The starting design is a minibinder of 63 residues, modelled with its strands lying against a bacterial nucleoside triphosphate pyrophosphatase. All structures and effects on binding described here are computed estimates, and none has been measured.

Target sequence: MILGADTVVVLDGEILGKPADAAQARRMLRRLSGRTHQVHTAVCLVRAPQHVAAEALETALVTFRDLDEREIQDYIAWGEPFDKAGGYGIQGRASKFVSGLEGSYSNVVGLPVERVAEILKPLLGSEPV

Starting binder sequence: MTGYLLRERDANGRPIYAIYLVDAERRTIERITSDGQEDLDYSEALVAELRRNALFEFEVRLN

Here is the predicted structure of the unmutated complex.
Amino acid sequence: MILGADTVVVLDGEILGKPADAAQARRMLRRLSGRTHQVHTAVCLVRAPQHVAAEALETALVTFRDLDEREIQDYIAWGEPFDKAGGYGIQGRASKFVSGLEGSYSNVVGLPVERVAEILKPLLGSEPV
Amino acid sequence: MTGYLLRERDANGRPIYAIYLVDAERRTIERITSDGQEDLDYSEALVAELRRNALFEFEVRLN
Repeated sequence: MILGADTVVVLDGEILGKPADAAQARRMLRRLSGRTHQVHTAVCLVRAPQHVAAEALETALVTFRDLDEREIQDYIAWGEPFDKAGGYGIQGRASKFVSGLEGSYSNVVGLPVERVAEILKPLLGSEPV
Repeated sequence: MTGYLLRERDANGRPIYAIYLVDAERRTIERITSDGQEDLDYSEALVAELRRNALFEFEVRLN
């Protein structure tokens, strides 16, 4: 059984992907600064062979405080942005950028734990020990 | 990467769910709950404990 999850960051209707370099990461973080953006995580539960057993989409609203250039540069120098949608990961050093969160924290991490638990629970009774 | 769904209790004794993500090649374990994430030290003893106590064991693919 496979659980797939895919997370996107959306600002002004535009998807912010993974930054290719420091300059792109800086531009993404400057765009997010002082604003609210959407984080969408899609989850899909696939049972072998190739059966989609469940799907879900979770959305959170994340607000950044105003960021100055120094803290953006320090964050990028740490190296975290480059494998993260929108150029940040909420659980790391970017947690101090967040001034507001509406929705699930684990959704912003990229794995909405409570929703995953809800789609898995019906399967506990379908597989005898 | 392997996911383990566990039922746990928070600091106030309330039941919660946790998912542990185990990457045996990188030797990493992450614990994720609705309100946090933490990195745990990798050990075979912890992996064995997760396998013994998990409600579900599943393969995880994050993008």

The binder's fifth strand and tail pair with the target's N-terminal segment: binder E59, R61 and N63 make backbone hydrogen bonds to target M1, L3 and A5. Alongside, binder F56 and F58 cover a greasy patch formed by target M1, L3, L120, L123 and L124. Binder I19, L21 and I32 gather around target L111, while binder L5 and Y17 rest on the target helix that carries A117. Every swap below is made in the binder.

Q: Y17, on the binder's second strand, lies against target A117 and K121. How does Y17I compare with the starting design?

A: Predicted affinity is essentially unchanged, so the starting design stays. Isoleucine keeps target A117 and trades K121 for V113, which suggests that the aromatic ring is dispensable here.

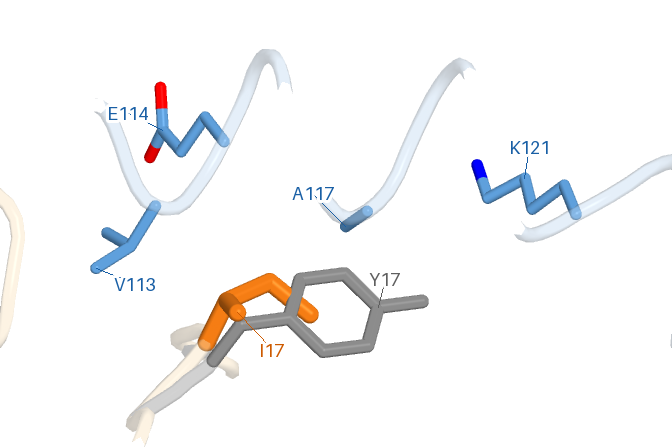
Y17I beside target V113, E114, A117 and K121, with the old side chain gray, the new one orange and target residues blue. Only one of the repeated predictions is pictured each time, with dashes for its possible hydrogen bonds; only those that persist from model to model count as bonds in the text.

Q: I32, on the third strand, packs against target V109, L111 and V113. What does I32L do?

A: This mutant outperforms the start in silico and becomes the best design so far. Leucine holds the same partners and also reaches target S106. Nearby, binder S34 gains a backbone hydrogen bond to target Y105, and binder Y17 gains one to target E114. Leucine branches farther from the backbone than isoleucine does, which may let this edge of the binder settle more closely.

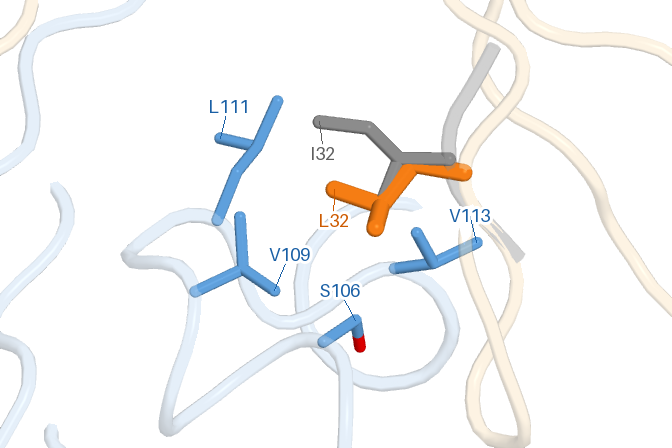
I32L with target S106, V109, L111 and V113.

Q: The next mutant combines I19L, L21I, G36P and F58V. Binder I19 touches target L111, V113 and V116, L21 touches L111, G36 grazes Y105, and F58 covers M1, L3 and L120. How does it fare?

A: Predicted affinity falls steeply, and the swaps are dropped. Binder I21 keeps target L111 and P36 now rests on Y105, but L19 loses V116 and V58 retains only L3. Binder Y17 also lets go of target E114. Thinner hydrophobic packing is a plausible cause, though no single swap can be blamed.

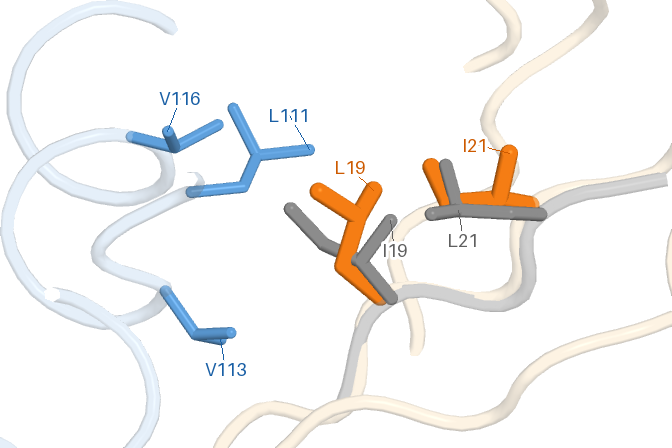
I19L and L21I with target L111, V113 and V116.

Q: What about L32I, S34G, Q37M and F58L together? Binder L32 spans target S106, V109, L111 and V113, S34 bonds to the backbone of Y105, Q37 now leans on Y105, and F58 covers M1, L3 and L120.

A: The mutant is level with the best design so far in silico and is not adopted. Binder I32 gives up target S106 and V109, G34 loses the backbone bond, and M37 moves to target Q91. Binder L58 keeps all of phenylalanine's partners, and V60 picks up target L3. Gains and losses may be cancelling.

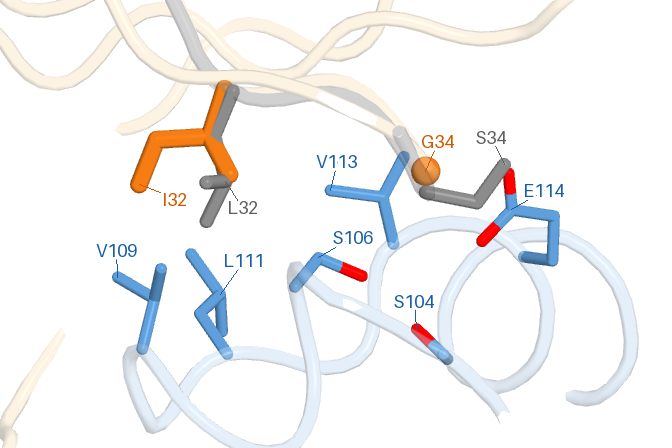
L32I and S34G near target S104, S106, V109, L111, V113 and E114.

Q: Another mutant carries S34P, Q37D, F58L and E59L. The old residues at 34, 37 and 58 sit as just described, and binder E59 pairs with the backbone of target M1 and L3 while touching I2. What happens?

A: Predicted affinity holds about steady, and the best design so far stays. Binder P34 makes backbone bonds to target Y105 and S106 and packs on V113 and E114, while D37 hydrogen bonds to target Q91. Against that, binder Y17 loses target E114. Binder L58 again covers its patch, and L59 keeps the strand pairing, as one would expect of bonds made by the main chain.

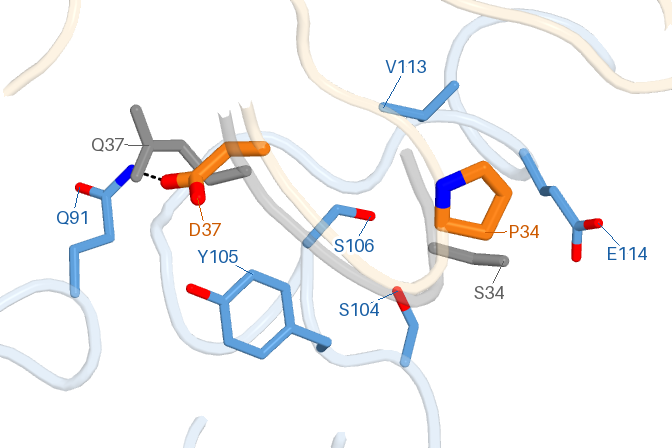
S34P and Q37D near target Q91, Y105, S106, V113 and E114.

Q: L5, on the first strand, rests on target A117 and L120. What is the effect of L5Y?

A: It is expected to be a much weaker binder and is discarded. Tyrosine touches the same residues, but binder Y17 loses target E114 and binder L32 loses target S106. The larger ring probably props the binder away from the helix and disturbs packing some distance off.

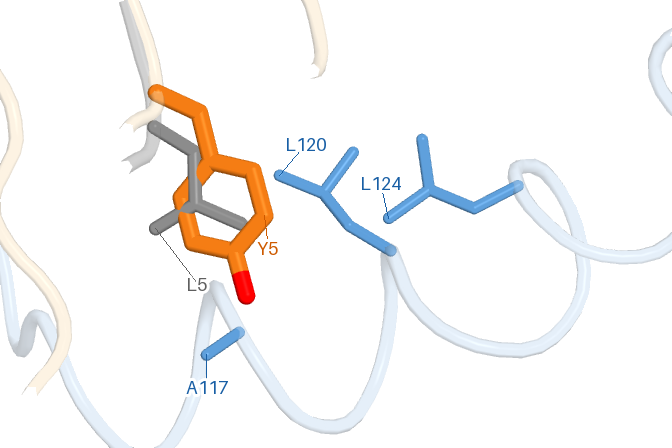
L5Y with target A117, L120 and L124.

Q: Consider E30S, S34T, F56P and E59K. Binder E30 hydrogen bonds to target Q91, S34 bonds to the backbone of Y105, F56 covers M1, L120, L123 and L124, and E59 pairs with M1 and L3. How does the combination do?

A: It underperforms badly in silico and is set aside. Binder T34 and K59 preserve the backbone bonds, with T34 adding one to target S106. However, S30 has no lasting contact and P56 reaches only target L124. Proline supplies less hydrophobic surface and lacks the backbone NH a strand normally uses, making it a likely contributor, although the lost Q91 bond could matter too.

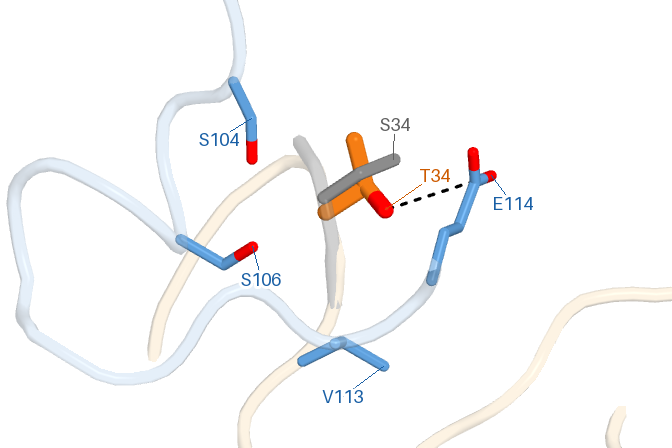
S34T near target S104, S106, V113 and E114.

Q: T33, on the third strand, only brushes target Y105, S106 and V113. What does T33V do?

A: Predicted affinity rises, and V33 joins L32 in the best design so far. Valine itself hardly meets the target, but neighbouring S34 adds a backbone bond to target S106. Replacing a hydroxyl with a methyl keeps the strand-friendly branched shape and may steady the start of the loop, so the benefit is probably indirect.

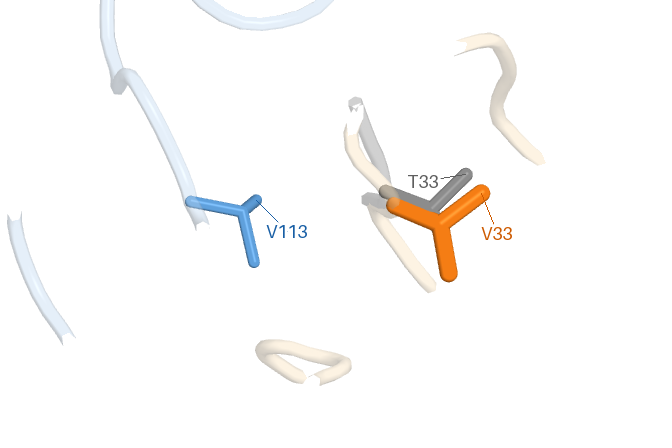
T33V beside target V113.

Q: Next come I19F, D35F, G36R and Q37I. Binder I19 sits on target L111, V113 and V116, D35 and G36 skim Y105, and Q37 packs against it. What is the result?

A: The mutant underperforms by a wide margin in silico and is not kept. Binder F19 additionally reaches target L3, but the binder shifts on the target, loosening its hold on E114 and S106. The new residues at 35 to 37 make only glancing contact. Extra bulk at 19 or the loss of a flexible glycine could be responsible for the shift.

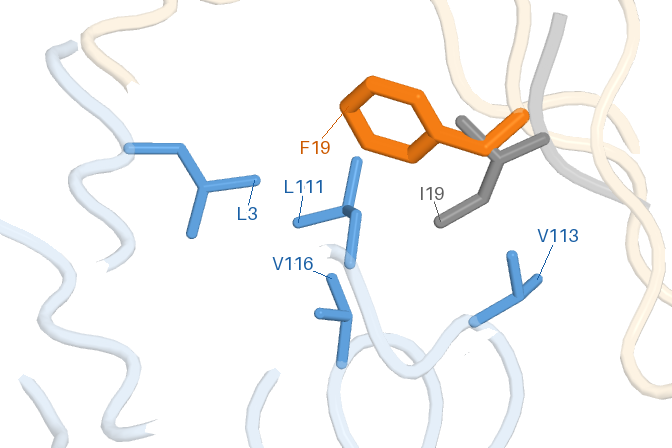
I19F with target L3, L111, V113 and V116.

Q: F56Q, F58H, E59A and L62Y all lie on the fifth strand. The binder's phenylalanines cover the patch around target M1 and L120, E59 pairs with the target backbone, and L62 grazes target A5, G110 and L111. How do these swaps fare?

A: Predicted affinity drops sharply, so they go no further. Binder Q56 keeps only target L120 and L124, and H58 only L3. Binder A59 preserves the pairing, and Y62 packs more fully against its neighbours. That added packing apparently cannot make up for polar side chains on a greasy surface.

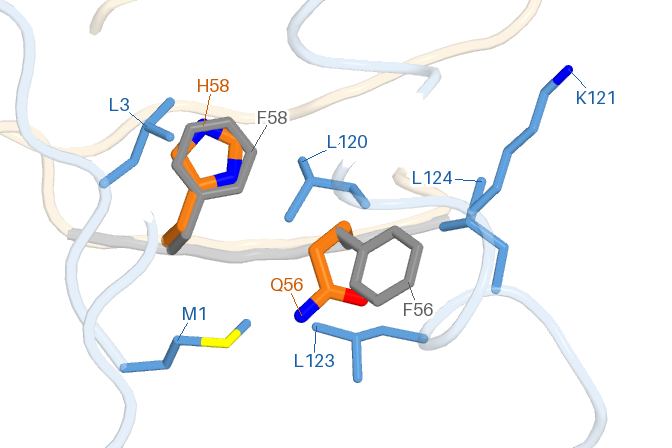
F56Q and F58H with target M1, L3, L120, L123 and L124.

Q: What follows from A18E, L21E, S34L and E57S? Binder L21 packs on target L111, and S34 bonds to the backbone of Y105 and S106. Binder A18 and E57 are marginal, near target V113 and M1 respectively.

A: A far weaker binder is expected, and the mutant is dropped. Binder E18 stays marginal, S57 has no stable contact, and L34 touches target E114 but loses the S106 bond. Binder Y17 and Q37 lose target E114 and Y105 respectively. Binder E21 still meets target L111, and a charge against that leucine is probably costly, though this swap is never tested alone.

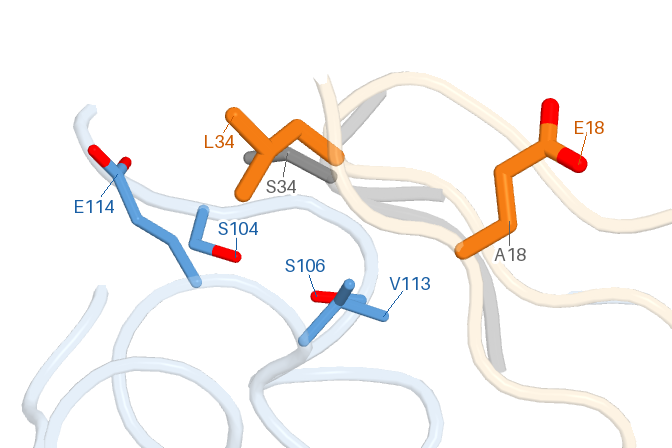
S34L and A18E near target S104, S106, V113 and E114.

Q: Binder F56 touches target M1, L120, L123 and L124. What does adding a hydroxyl, through F56Y, do?

A: Predicted affinity falls, and phenylalanine stays. Tyrosine keeps target L120 and L124 and meets K121, but leaves M1 and L123. The hydroxyl may draw the ring out of its hydrophobic seat toward more polar surroundings.

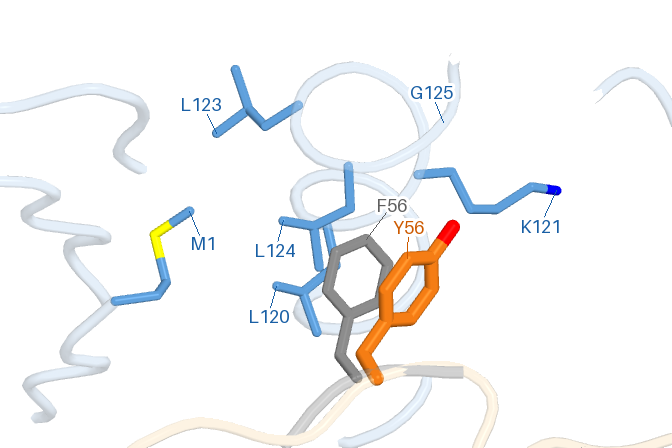
F56Y with target M1, L120, K121, L123 and L124.

Q: Binder F58 covers target M1, L3 and L120. How does F58N compare?

A: It underperforms the best design so far in silico and is not retained. Asparagine makes only faint contact with those residues and target L45, although binder V60 gains target L3. Since leucine maintains the packing in earlier mutants, the need here seems to be enough nonpolar surface, with or without a ring.

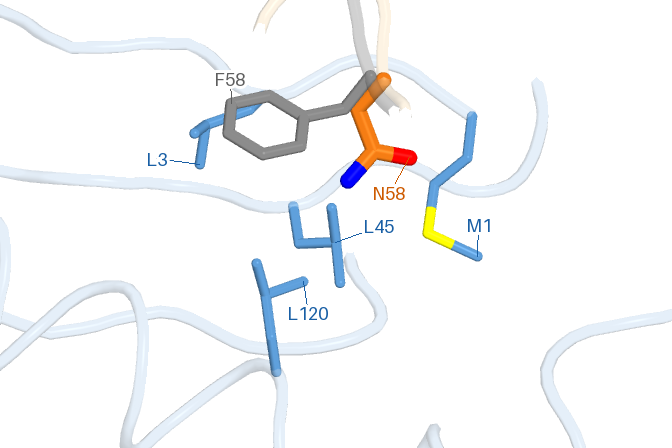
F58N with target M1, L3, L45 and L120.

Q: L5Y is now tried in the design carrying V33, where binder L5 still rests on target A117 and L120. What happens in this setting?

A: Predicted affinity again falls a long way, and leucine remains. Tyrosine keeps both partners, binder R7 gains a salt bridge to target E127, and S34 hydrogen bonds to target E114. Yet binder Y17 loses target E114 once more, and F58 loses target L120. The repeat supports the idea that the ring is too bulky, even when new polar contacts form.

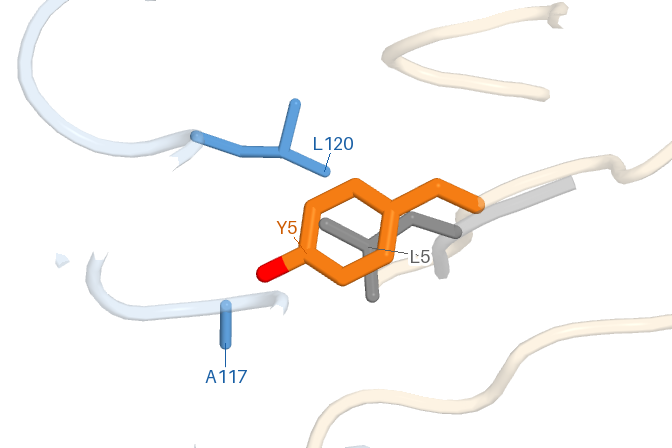
L5Y with target A117 and L120.

Q: Take I19V, L55E, R61K and N63Y. Binder I19 touches target L111, V113 and V116, and L55 brushes L124. Binder R61 and N63 pair with the target backbone at L3 and A5 while touching I2 and D6. How does this mutant do?

A: It is expected to be a weaker binder and is left behind. Binder K61 and Y63 reproduce the old contacts, and E55 remains peripheral. The visible loss is that the shorter V19 no longer reaches target V116, a reasonable but unproven explanation.

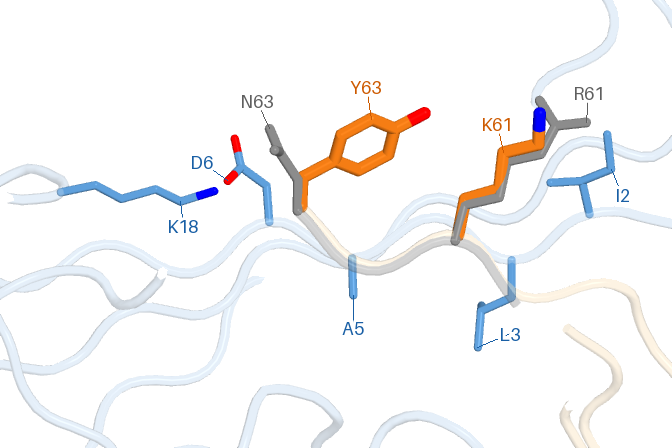
R61K and N63Y with target I2, L3, A5, D6 and K18.

Q: I16, on the second strand, makes only slight contact with target E114. What does I16R do?

A: There is no real change in predicted affinity, and the swap is not adopted. Arginine also just grazes target E114 and forms no salt bridge, so opposite charges being near each other seems insufficient here.

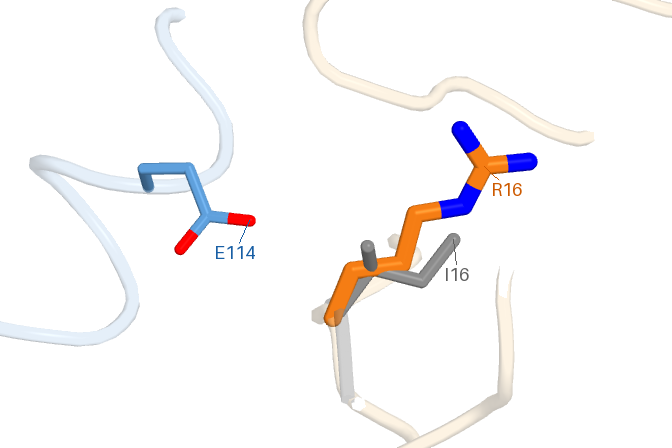
I16R beside target E114.

Q: I16R now comes with Y17N, A45D and F58L. Binder I16 brushes target E114, and Y17 bonds to E114 through its backbone while packing on E114, A117 and K121. Binder A45, in the helix, has no lasting target contact, and F58 covers target M1, L3 and L120. What is the outcome?

A: Predicted affinity rises, and all four swaps are carried forward. Binder N17 gives up target K121 but keeps the backbone bond and adds a side-chain hydrogen bond to E114. Binder L58 holds its patch, R16 remains marginal and D45 stays out of contact, while L5 loses target L120 and F56 loses target M1. The amide bond to E114 is an appealing explanation, but Y17N is not isolated, so the gain belongs to the set.

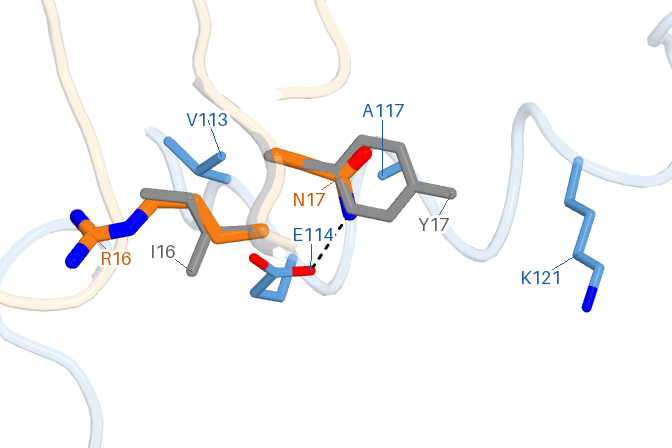
Y17N and I16R with target V113, E114, A117 and K121.

That mutant is the best design overall. It carries I16R, Y17N, I32L, T33V, A45D and F58L, has a confidently modelled interface, and is expected to be a much stronger binder than the start.

Final binder sequence: MTGYLLRERDANGRPRNAIYLVDAERRTIERLVSDGQEDLDYSEDLVAELRRNALFELEVRLN

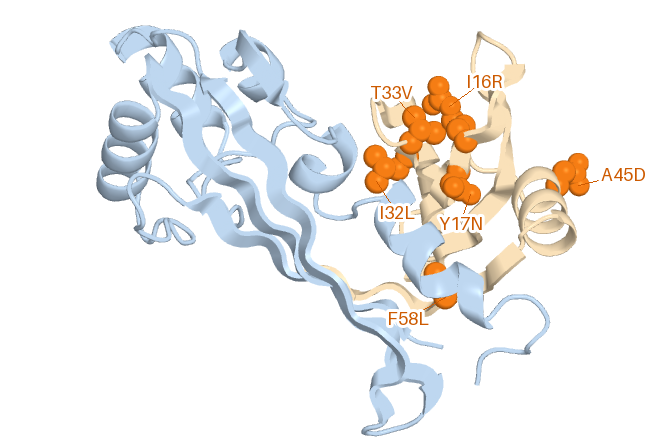
The final complex, with the target pale blue, the binder pale orange and side chains that differ from the start as orange spheres.

For this target, the predictions favor a binder strand that pairs with the backbone of target M1, L3 and A5, using binder positions 59, 61 and 63, where the bonds survive the side-chain changes tried. The adjoining hydrophobic patch is best served by phenylalanine at binder 56 and leucine or phenylalanine at 58. Around target L111 and V113, the favored binder residues are isoleucine at 19 and leucine at 21 and 32, though the evidence for 19 and 21 comes only from combined swaps. Valine at binder 33 appears to support backbone bonds from 34 to target Y105 and S106. Along the target helix, the models favor leucine at binder 5 and, more tentatively, asparagine at 17 to hydrogen bond with target E114. They disfavor tyrosine at binder 5, polar groups at 56 or 58, and combinations that shrink the hydrophobic side chains or put a charge against target L111.